Researcher: Which part of the target does the binder cover?

Modeller: The target is a bacterial D-aminoacyl-tRNA deacylase, an enzyme that removes D-amino acids wrongly attached to tRNA. The binder, a nanobody, covers a mostly polar surface: E47, L50 and N51 on one helical stretch, N65 to G70 beside it, and E114 to V118. K68 offers a positive charge, E114 a negative one, and L50 a greasy spot.

Researcher: Here are the two chains, each numbered straight along the sequence shown.

Target: MKIVVQRSLQSSVTVNNEVVGTIPKGMVLLVCMEKSDTDQSVQKAAEKILNLRIFSDSEGRMNENISKSGGEILAVSQFTLSWPGKKGNRPSFDNSMEPELANNFFEKFCNLLERSIVVKKGIFGENMQVTIGNDGPVTFFLEF
Starting binder: EVQLVESGGGLVQAGGSLRLSCVASGITISDDLLAWYRQPPGNERDWVATINDYRIRYADSVKGRFTVSRDNAKNTLYLQMNSLEPEDTATYYCWDFNNKIWGQGTLVTVSS

Here is the predicted structure of the unmutated complex.
């Protein structure tokens, strides 16, 4: 399971020129489900995201998690992260989880986060326009 | 030195009510992400409710019957359980996400 995390100001997802998800601040998550992923992968990922200390404290240090900062999450499925990019110039996504199962695992991941934090989502499988107000910038690539 | 201690469990008839308490010592819980979980006999721990400064969330199975609250002056998390059902029988635990600490648990038994 691969996740790109971007600390965010205002961010949004648009499908067919309509905004389907927006957050005023928090995190944008680009999430890839891979063939080897399990319920434990999803649970570990959700716990890590909730505990990431990437928001400023009163002294300007990255010490606060998303819950303490009052941020929201914009979660977007991104199966193209499954391509390692080491061979050729045509991407291949063979390690990406089958779409229906990937959607089920993506929803499980979002539901775990929603227990604690407001989660906004794109539309799984659609062409999406994602506008990301990266705050910092601060970007992480995480694997589970 | 740092611990969460649950209390208020017991035997209750279906339709009854209980109030659980989770008292923290050695830490202050006022800013923390806190949760209630329960473990039915022979099963894994299930999420019940989560509270922080901004929102409270409940599992669908308890929504409308259970209420979580926090008293910062007493450093205590509460779970008010109403309209109890036999399926609510479990050991109830409090969890502090920030400090990664479980309580010892309090047993709730709901008889039909």
């Amino acid at each position: 399971m691969k996740i790109v995390v971007q600390r965010s100001l205002q961010s949004s997802v648009t499908v067919n020129n309509e905004v389907v998800g927006t957050i005023p601040k928090g995190m944008v998550l680009l999430v890839c489900m891979e063939k080897s992923d399990t319920d434990q992968s999803v649970q570990k990922a959700a716990e890590k995201i909730l505990n990431l200390r990437i928001f400023s404290d009163s002294e300007g240090r990255m010490n606060e998690n998303i819950s303490k900062s009052g941020g929201e999450i914009l979660a977007v499925s991104q199966f193209t992260l499954s391509w390692p990019g080491k061979k050729g110039n045509r991407p291949s996504f063979d390690n990406s989880m089958e779409p229906e199962l990937a959607n089920n695992f993506f929803e499980k991941f979002c539901n775990l986060l929603e227990r604690s934090i407001v989660v906004k989502k794109g539309i799984f499988g659609e062409n999406m326009q994602v506008t990301i107000g990266n705050d910092g910038p601060v970007t992480f690539f995480l694997e589970f | 030195e740092v611990q969460l201690v649950e209390s208020g469990g017991g035997l209750v008839q279906a339709g009854g009510s209980l109030r659980l308490s989770c008292v923290a010592s050695g830490i202050t819980i006022s800013d923390d992400l806190l949760a209630w979980y329960r473990q039915p006999p022979g099963n894994e721990r299930d999420w019940v409710a989560t509270i922080n400064d901004y929102r409270i969330r409940y599992a669908d199975s308890v929504k409308g019957r259970f209420t979580v609250s926090r008293d910062n002056a007493k450093n205590t998390l509460y779970l008010q359980m109403n309209s109890l059902e036999p399926e609510d029988t479990a050991t109830y635990y409090c969890w502090d996400f920030n400090n990664k600490i479980w309580g010892q648990g309090t047993l709730v038994t709901v008889s039909s």

Are these structures and outcomes measured?

Modeller: No, both are computed: a structure prediction model scores each variant's interface, and its rankings stand in for binding. Whether any design really binds is unknown.

Researcher: Trial 1 is N to E at position 98, in CDR3. Would it make the binder better?

Modeller: Probably, yes; the variant is predicted to bind better and becomes the current lead. The binder's N98 only grazes target N65. E98 hydrogen-bonds to N65 and forms a salt bridge with K68, and the binder's D32 gains a salt bridge to K68 too. The likely reason is charge: an acid suits a lysine.

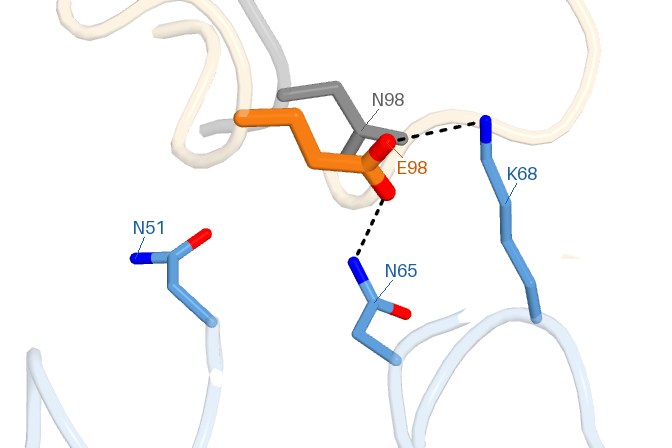
The N to E mutation at position 98, old side chain gray and new one orange, near target residues N51, N65 and K68 in blue. In every panel, a dashed line is a polar contact in that particular model; the discussion ignores those that don't recur across predictions.

Researcher: Trial 2 is N to T at position 52, in CDR2. Which is predicted to bind more tightly, the variant or the current lead?

Modeller: The current lead, so N52 stays. N52 hydrogen-bonds to target S67, while T52 merely rests against it. The binder's L33 also loses its contact with S67, though Y54 gains one. Losing the hydrogen bond may matter here, with D53 next door, but that is tentative.

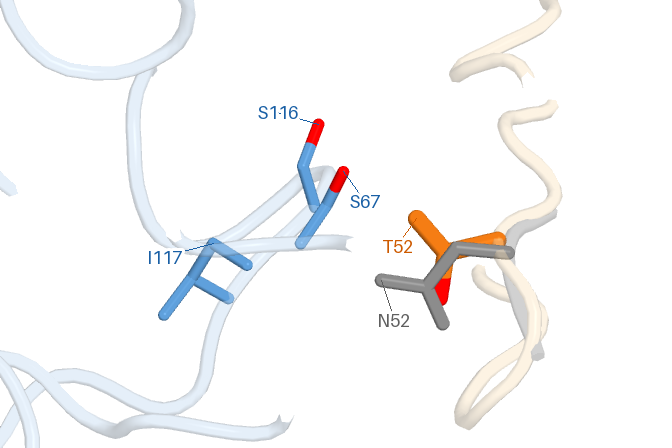
The N to T mutation at position 52, with target residues S67, S116 and I117.

Researcher: Trial 3 combines four mutations: T to I at position 50, Y to H at 54 and R to S at 57, all in CDR2, plus E to L at 98. Describe the consequence.

Modeller: Decline, and a large one by prediction; the current lead stands. In the lead, T50 and R57 lie against target R115, R57 also hydrogen-bonds to the backbone of E114, Y54 covers S69 and G70, and E98 holds N65 and K68. The model finds no reliable placement for the variant, so its new contacts can't be read. Leucine cannot replace the charge of E98, which may contribute, but four changes came together and none can be singled out.

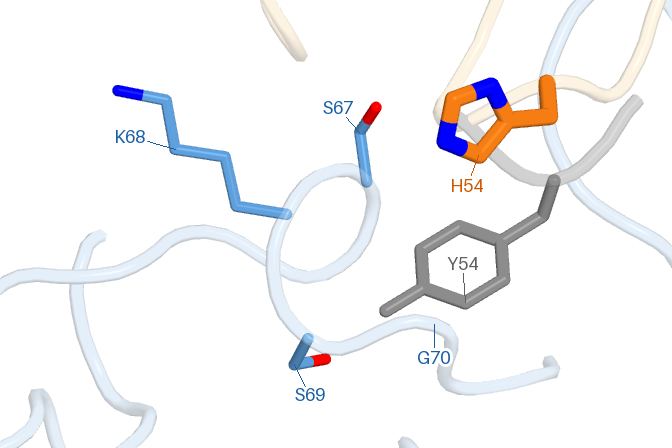
The Y to H mutation at position 54, laid onto the earlier design's pose, with target residues S67, K68, S69 and G70.

Researcher: Trial 4 pairs N to T at position 52 with D to V at 53, both in CDR2. Would the pair make the binder better?

Modeller: Probably, yes; it is predicted to be better, and both mutations carry forward. T52 sits against target S67 and S116, giving up the hydrogen bond of N52. D53 had no steady contact, whereas V53 lightly meets S67 and K68. Since T52 alone looked worse, V53 seems to change the balance, perhaps through its small nonpolar contact. V53 was not tried alone.

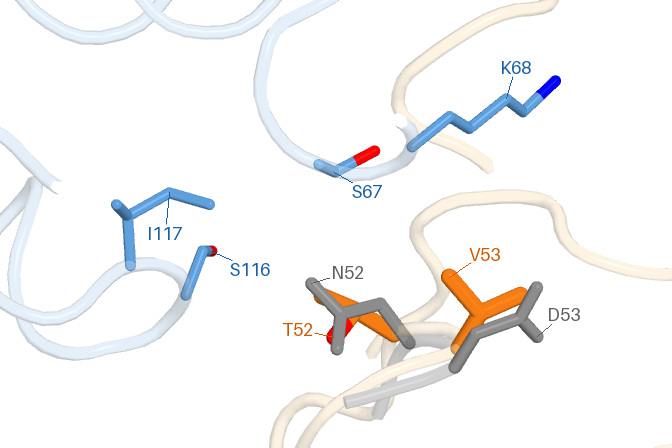
The N to T mutation at position 52 and D to V at 53, with target residues S67, K68, S116 and I117.

Researcher: Trial 5 has D to A at position 31 and L to V at 33, in CDR1, with V to I at 53 and R to S at 57, in CDR2. Which is predicted to bind more tightly?

Modeller: The current lead, by a wide margin. A31 brushes K68 much as D31 did, and I53 gains fuller contact with K68. But V33 only skims S67 and S116, where L33 sat firmly against L50 and S67. S57 trades the hold of R57 on E114 and R115 for a hydrogen bond to the R115 backbone. Smaller side chains at 33 and 57 may leave less contact, though the group hides each one's share.

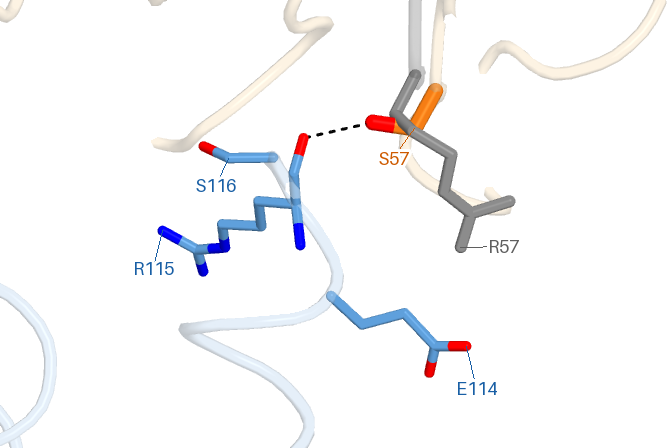
The R to S mutation at position 57, with target residues E114, R115 and S116.

Researcher: Trial 6 has D to L at position 32 and L to F at 33, in CDR1, with F to M at 97 and E to K at 98, in CDR3. One word?

Modeller: Decline, again predicted to be large, so the lead is unchanged. D32 and E98 both pair with target K68, L33 covers L50 and S67, and the backbone of F97 hydrogen-bonds to N51. No dependable pose emerges for the variant. Removing one acid and turning the other into a lysine should repel K68, a plausible cause, but the four effects can't be separated.

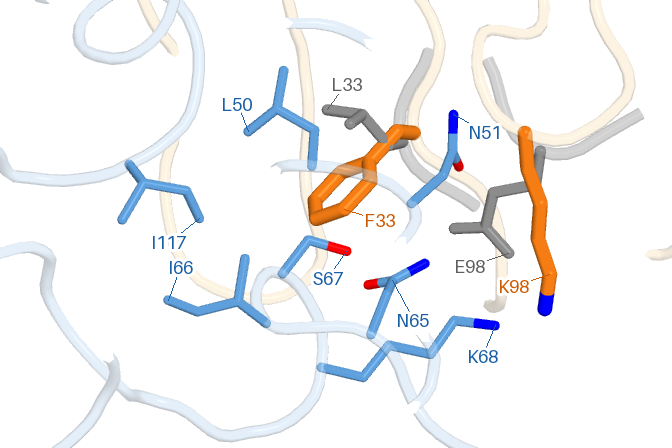
The L to F mutation at position 33 and E to K at 98, laid onto the earlier design's pose, with target residues L50, N51, N65, I66, S67, K68 and I117.

Researcher: Trial 7 is R to H at position 57, in CDR2, alone. Would it make the binder better?

Modeller: Probably not; it looks far worse in the predictions, and R57 stays. Yet H57 keeps both contacts of R57, the hydrogen bond to the E114 backbone and the touch on R115. Nearby, the binder's R55 loses its salt bridge with E114 and a hydrogen bond to the I117 backbone, while Y54 gains one to the K68 backbone. These contacts don't clearly explain so large a drop.

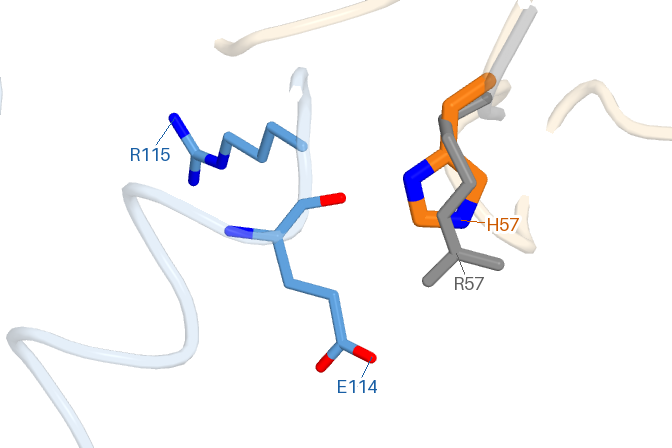
The R to H mutation at position 57, with target residues E114 and R115.

Researcher: Trial 8 joins T to N at position 52 with E to D at 98. Compare it with the current lead: which is predicted to bind more tightly?

Modeller: The current lead does. N52 regains the hydrogen bond to target S67 but no longer touches S116. D98 keeps both the hydrogen bond to N65 and the salt bridge with K68, while Y54 loses contact with K68. The contacts don't settle which mutation costs more; they do show that one extra hydrogen bond guarantees nothing.

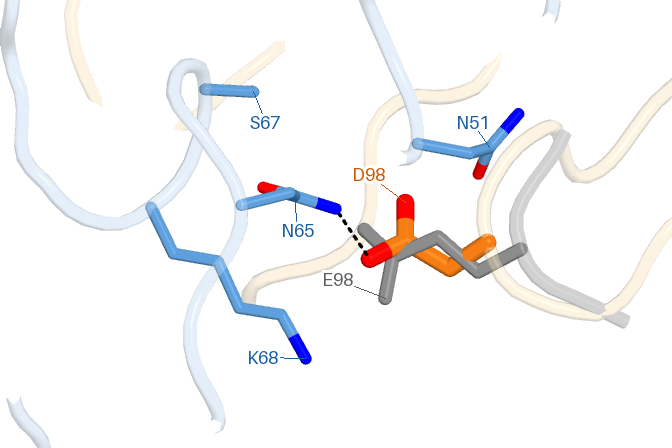
The E to D mutation at position 98, with target residues N51, N65, S67 and K68.

Researcher: Trial 9 has T to S at position 28, in CDR1, I to T at 56 and R to N at 57, in CDR2, and F to L at 97, in CDR3. One word?

Modeller: Improvement, by prediction, and all four mutations carry forward. Positions 28 and 56 have no steady target contact before or after. N57 keeps the hydrogen bond to the E114 backbone but gives up R115. L97 keeps the backbone hydrogen bond to N51, and its side chain now lies against E47, L50 and N51. That nonpolar contact with L50 may help, although the four arrived together.

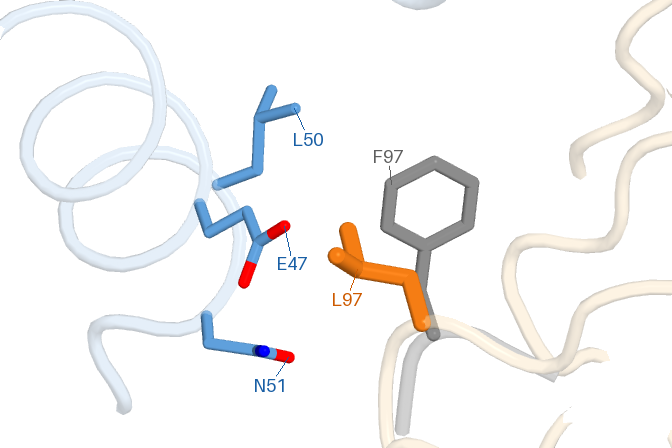
The F to L mutation at position 97, with target residues E47, L50 and N51.

Researcher: Trial 10 is E to H at position 98. Would it make the binder better?

Modeller: Probably not; it looks worse in the predictions, and E98 stays. H98 keeps the hydrogen bond to N65 but only leans on K68, where E98 formed a salt bridge. Losing the negative charge is the likely reason. A regained salt bridge between R55 and E114 doesn't rescue the variant.

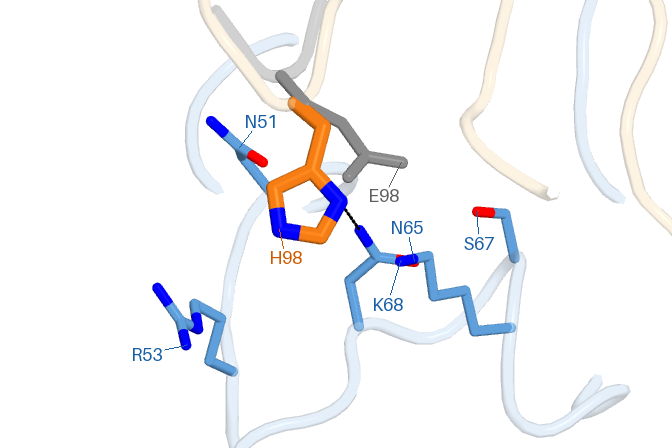
The E to H mutation at position 98, with target residues N51, R53, N65, S67 and K68.

Researcher: Trial 11 pairs T to G at position 50 with Y to K at 54, both in CDR2. Which is predicted to bind more tightly?

Modeller: The current lead. G50 just brushes R115, while T50 rests against R115 and S116. Y54 spans S67 to G70 and hydrogen-bonds to the K68 backbone; K54 touches only G70. Tyrosine's broad ring likely suits this stretch better than a lysine close to K68, but the share due to G50 is unknown.

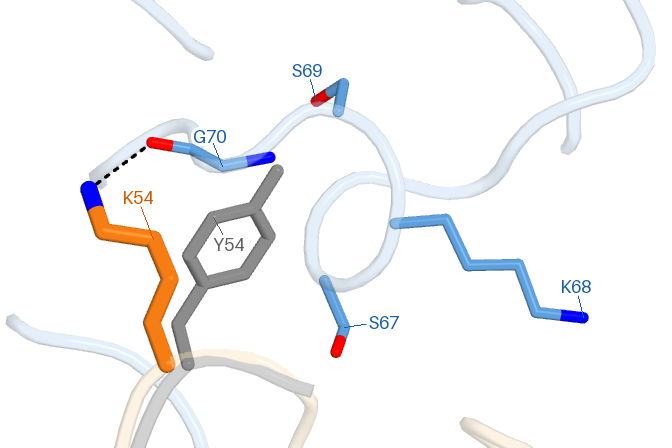
The Y to K mutation at position 54, with target residues S67, K68, S69 and G70.

Researcher: Trial 12 is T to P at position 50, alone. One word?

Modeller: Decline, and a large one by prediction; T50 remains. T50 sits against R115 and S116, but with P50 the model can't place the binder reliably. Proline stiffens the chain, which may disturb the loop, though no contacts are available to confirm it.

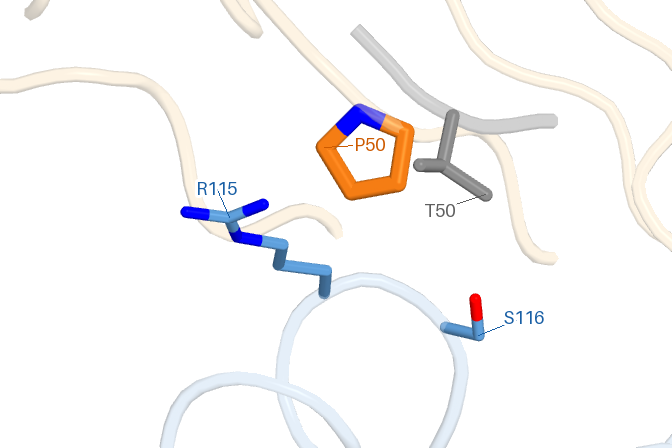
The T to P mutation at position 50, with target residues R115 and S116.

Researcher: Trial 13 joins N to R at position 57 with E to D at 98. Would it make the binder better?

Modeller: Probably not; it looks unchanged in the predictions, so the lead keeps N57 and E98. R57 holds the E114 backbone as N57 does and adds contact with R115. D98 preserves the bonds to N65 and K68. Keeping those polar contacts may explain the similar result.

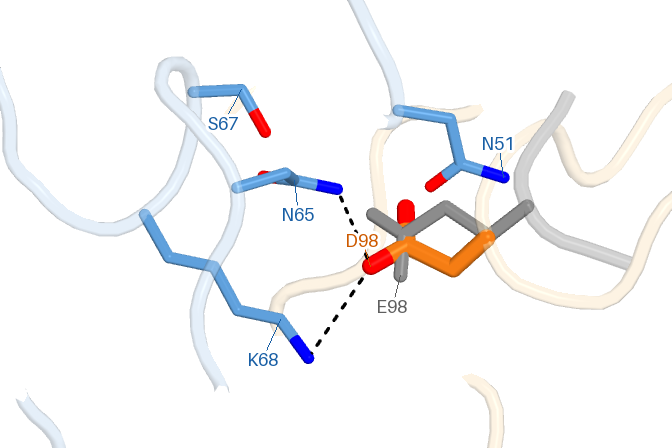
The E to D mutation at position 98, with target residues N51, N65, S67 and K68.

Researcher: Trial 14 has T to I at position 52, Y to G at 54 and N to E at 57, in CDR2, plus K to I at 100, in CDR3. Which is predicted to bind more tightly?

Modeller: The current lead, by a large margin. It has T52 against S67, Y54 across S67 to G70, N57 bonded to the E114 backbone, and K100 just reaching N51. The variant gets no trustworthy pose. Glycine removes the whole tyrosine side chain, a likely loss, but the result belongs to the group.

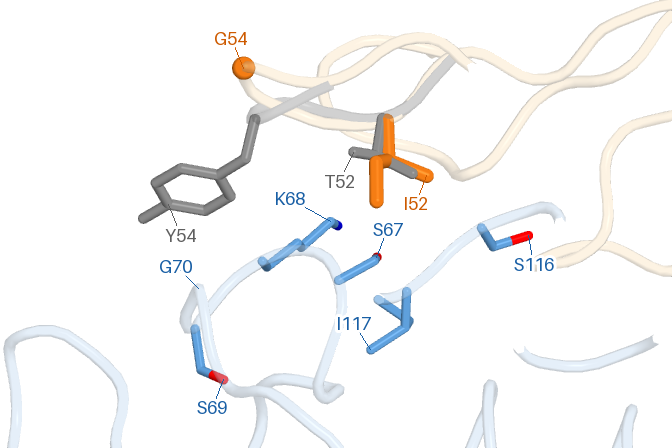
The Y to G mutation at position 54 and T to I at 52, laid onto the earlier design's pose, with target residues S67, K68, S69, G70, S116 and I117.

Researcher: Trial 15 is K to I at position 100, alone. Describe the consequence.

Modeller: None, by prediction, and K100 stays. K100 skims N51, and I100 skims E47 and N51. Such slight contact either way probably explains why the swap matters little.

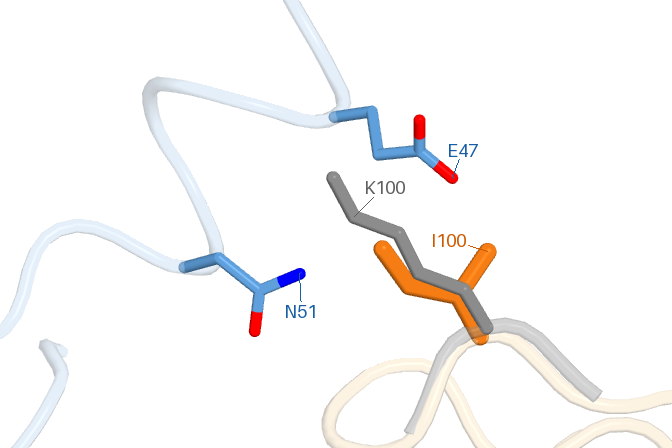
The K to I mutation at position 100, with target residues E47 and N51.

Researcher: Trial 16 is L to F at position 97, alone. Would it make the binder better?

Modeller: Probably not; it looks worse in the predictions, and L97 stays. F97 keeps the backbone hydrogen bond to N51 and the contact with L50, but its side chain leaves E47 and N51. Leucine's smaller shape seems to suit this spot better than the bulky ring.

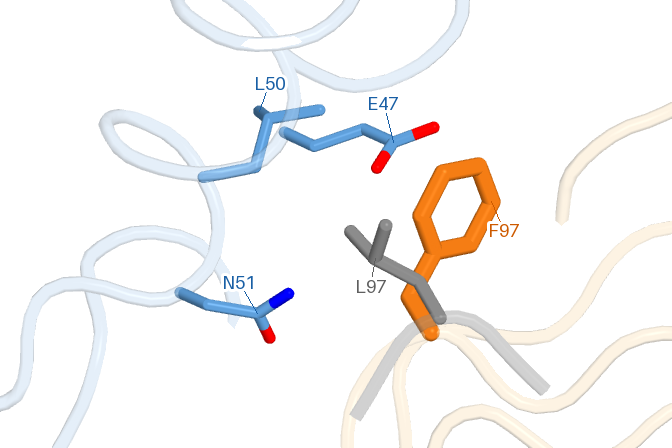
The L to F mutation at position 97, with target residues E47, L50 and N51.

Researcher: Trial 17 has D to S at position 32, T to G at 50, Y to W at 54 and K to G at 100. Which is predicted to bind more tightly?

Modeller: The current lead, by a wide margin. S32 loses the salt bridge with K68, G50 barely meets R115, and G100 touches nothing steadily. W54 still covers S69 and G70 and hydrogen-bonds to the backbone of S67 and K68. The lost charge at 32 may weigh heavily, but the mutations aren't separated.

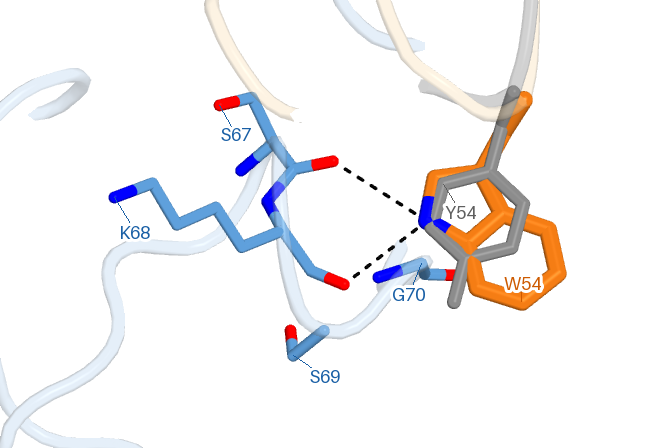
The Y to W mutation at position 54, with target residues S67, K68, S69 and G70.

Researcher: Which design finishes as the overall best?

Modeller: The one set in trial 9, predicted to be far better than the start. It carries S28, T52, V53, T56, N57, L97 and E98.

Final binder: EVQLVESGGGLVQAGGSLRLSCVASGISISDDLLAWYRQPPGNERDWVATITVYRTNYADSVKGRFTVSRDNAKNTLYLQMNSLEPEDTATYYCWDLENKIWGQGTLVTVSS

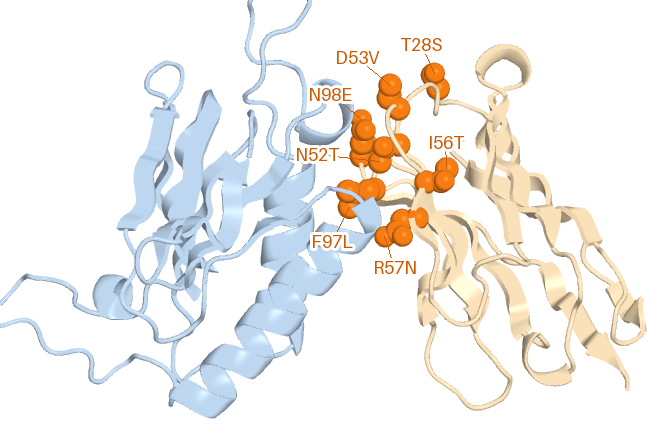
The whole final complex, target pale blue and binder pale orange, with side chains that differ from the start as orange spheres.

Researcher: So what does this target want from a binder?

Modeller: The predictions favor an acid at 98, facing N65 and K68. Glutamate is best supported; aspartate keeps the contacts, but was tried only in pairs. D32 also pairs with K68, and both group trials that removed it did far worse.

At 97, they favor leucine against L50, over phenylalanine. At 54, a tyrosine covering S67 to G70 is the safe choice, as every group that replaced it fell. At 50, keep threonine and avoid proline; glycine appeared only in losing groups. L33 is also worth keeping, with the same caution about groups.

Position 52 depends on its neighbor: threonine looks good beside V53, not beside D53. At 57, asparagine or arginine can hold the E114 backbone, while histidine looks poor for reasons the contacts don't show. R55 reaches E114 and I117 throughout the lead designs, but was never mutated, so its importance is inferred. Position 100 seems tolerant of isoleucine.

Above all, avoid placing positive charge against K68, and don't count contacts alone: some variants keep theirs and are still predicted to bind worse.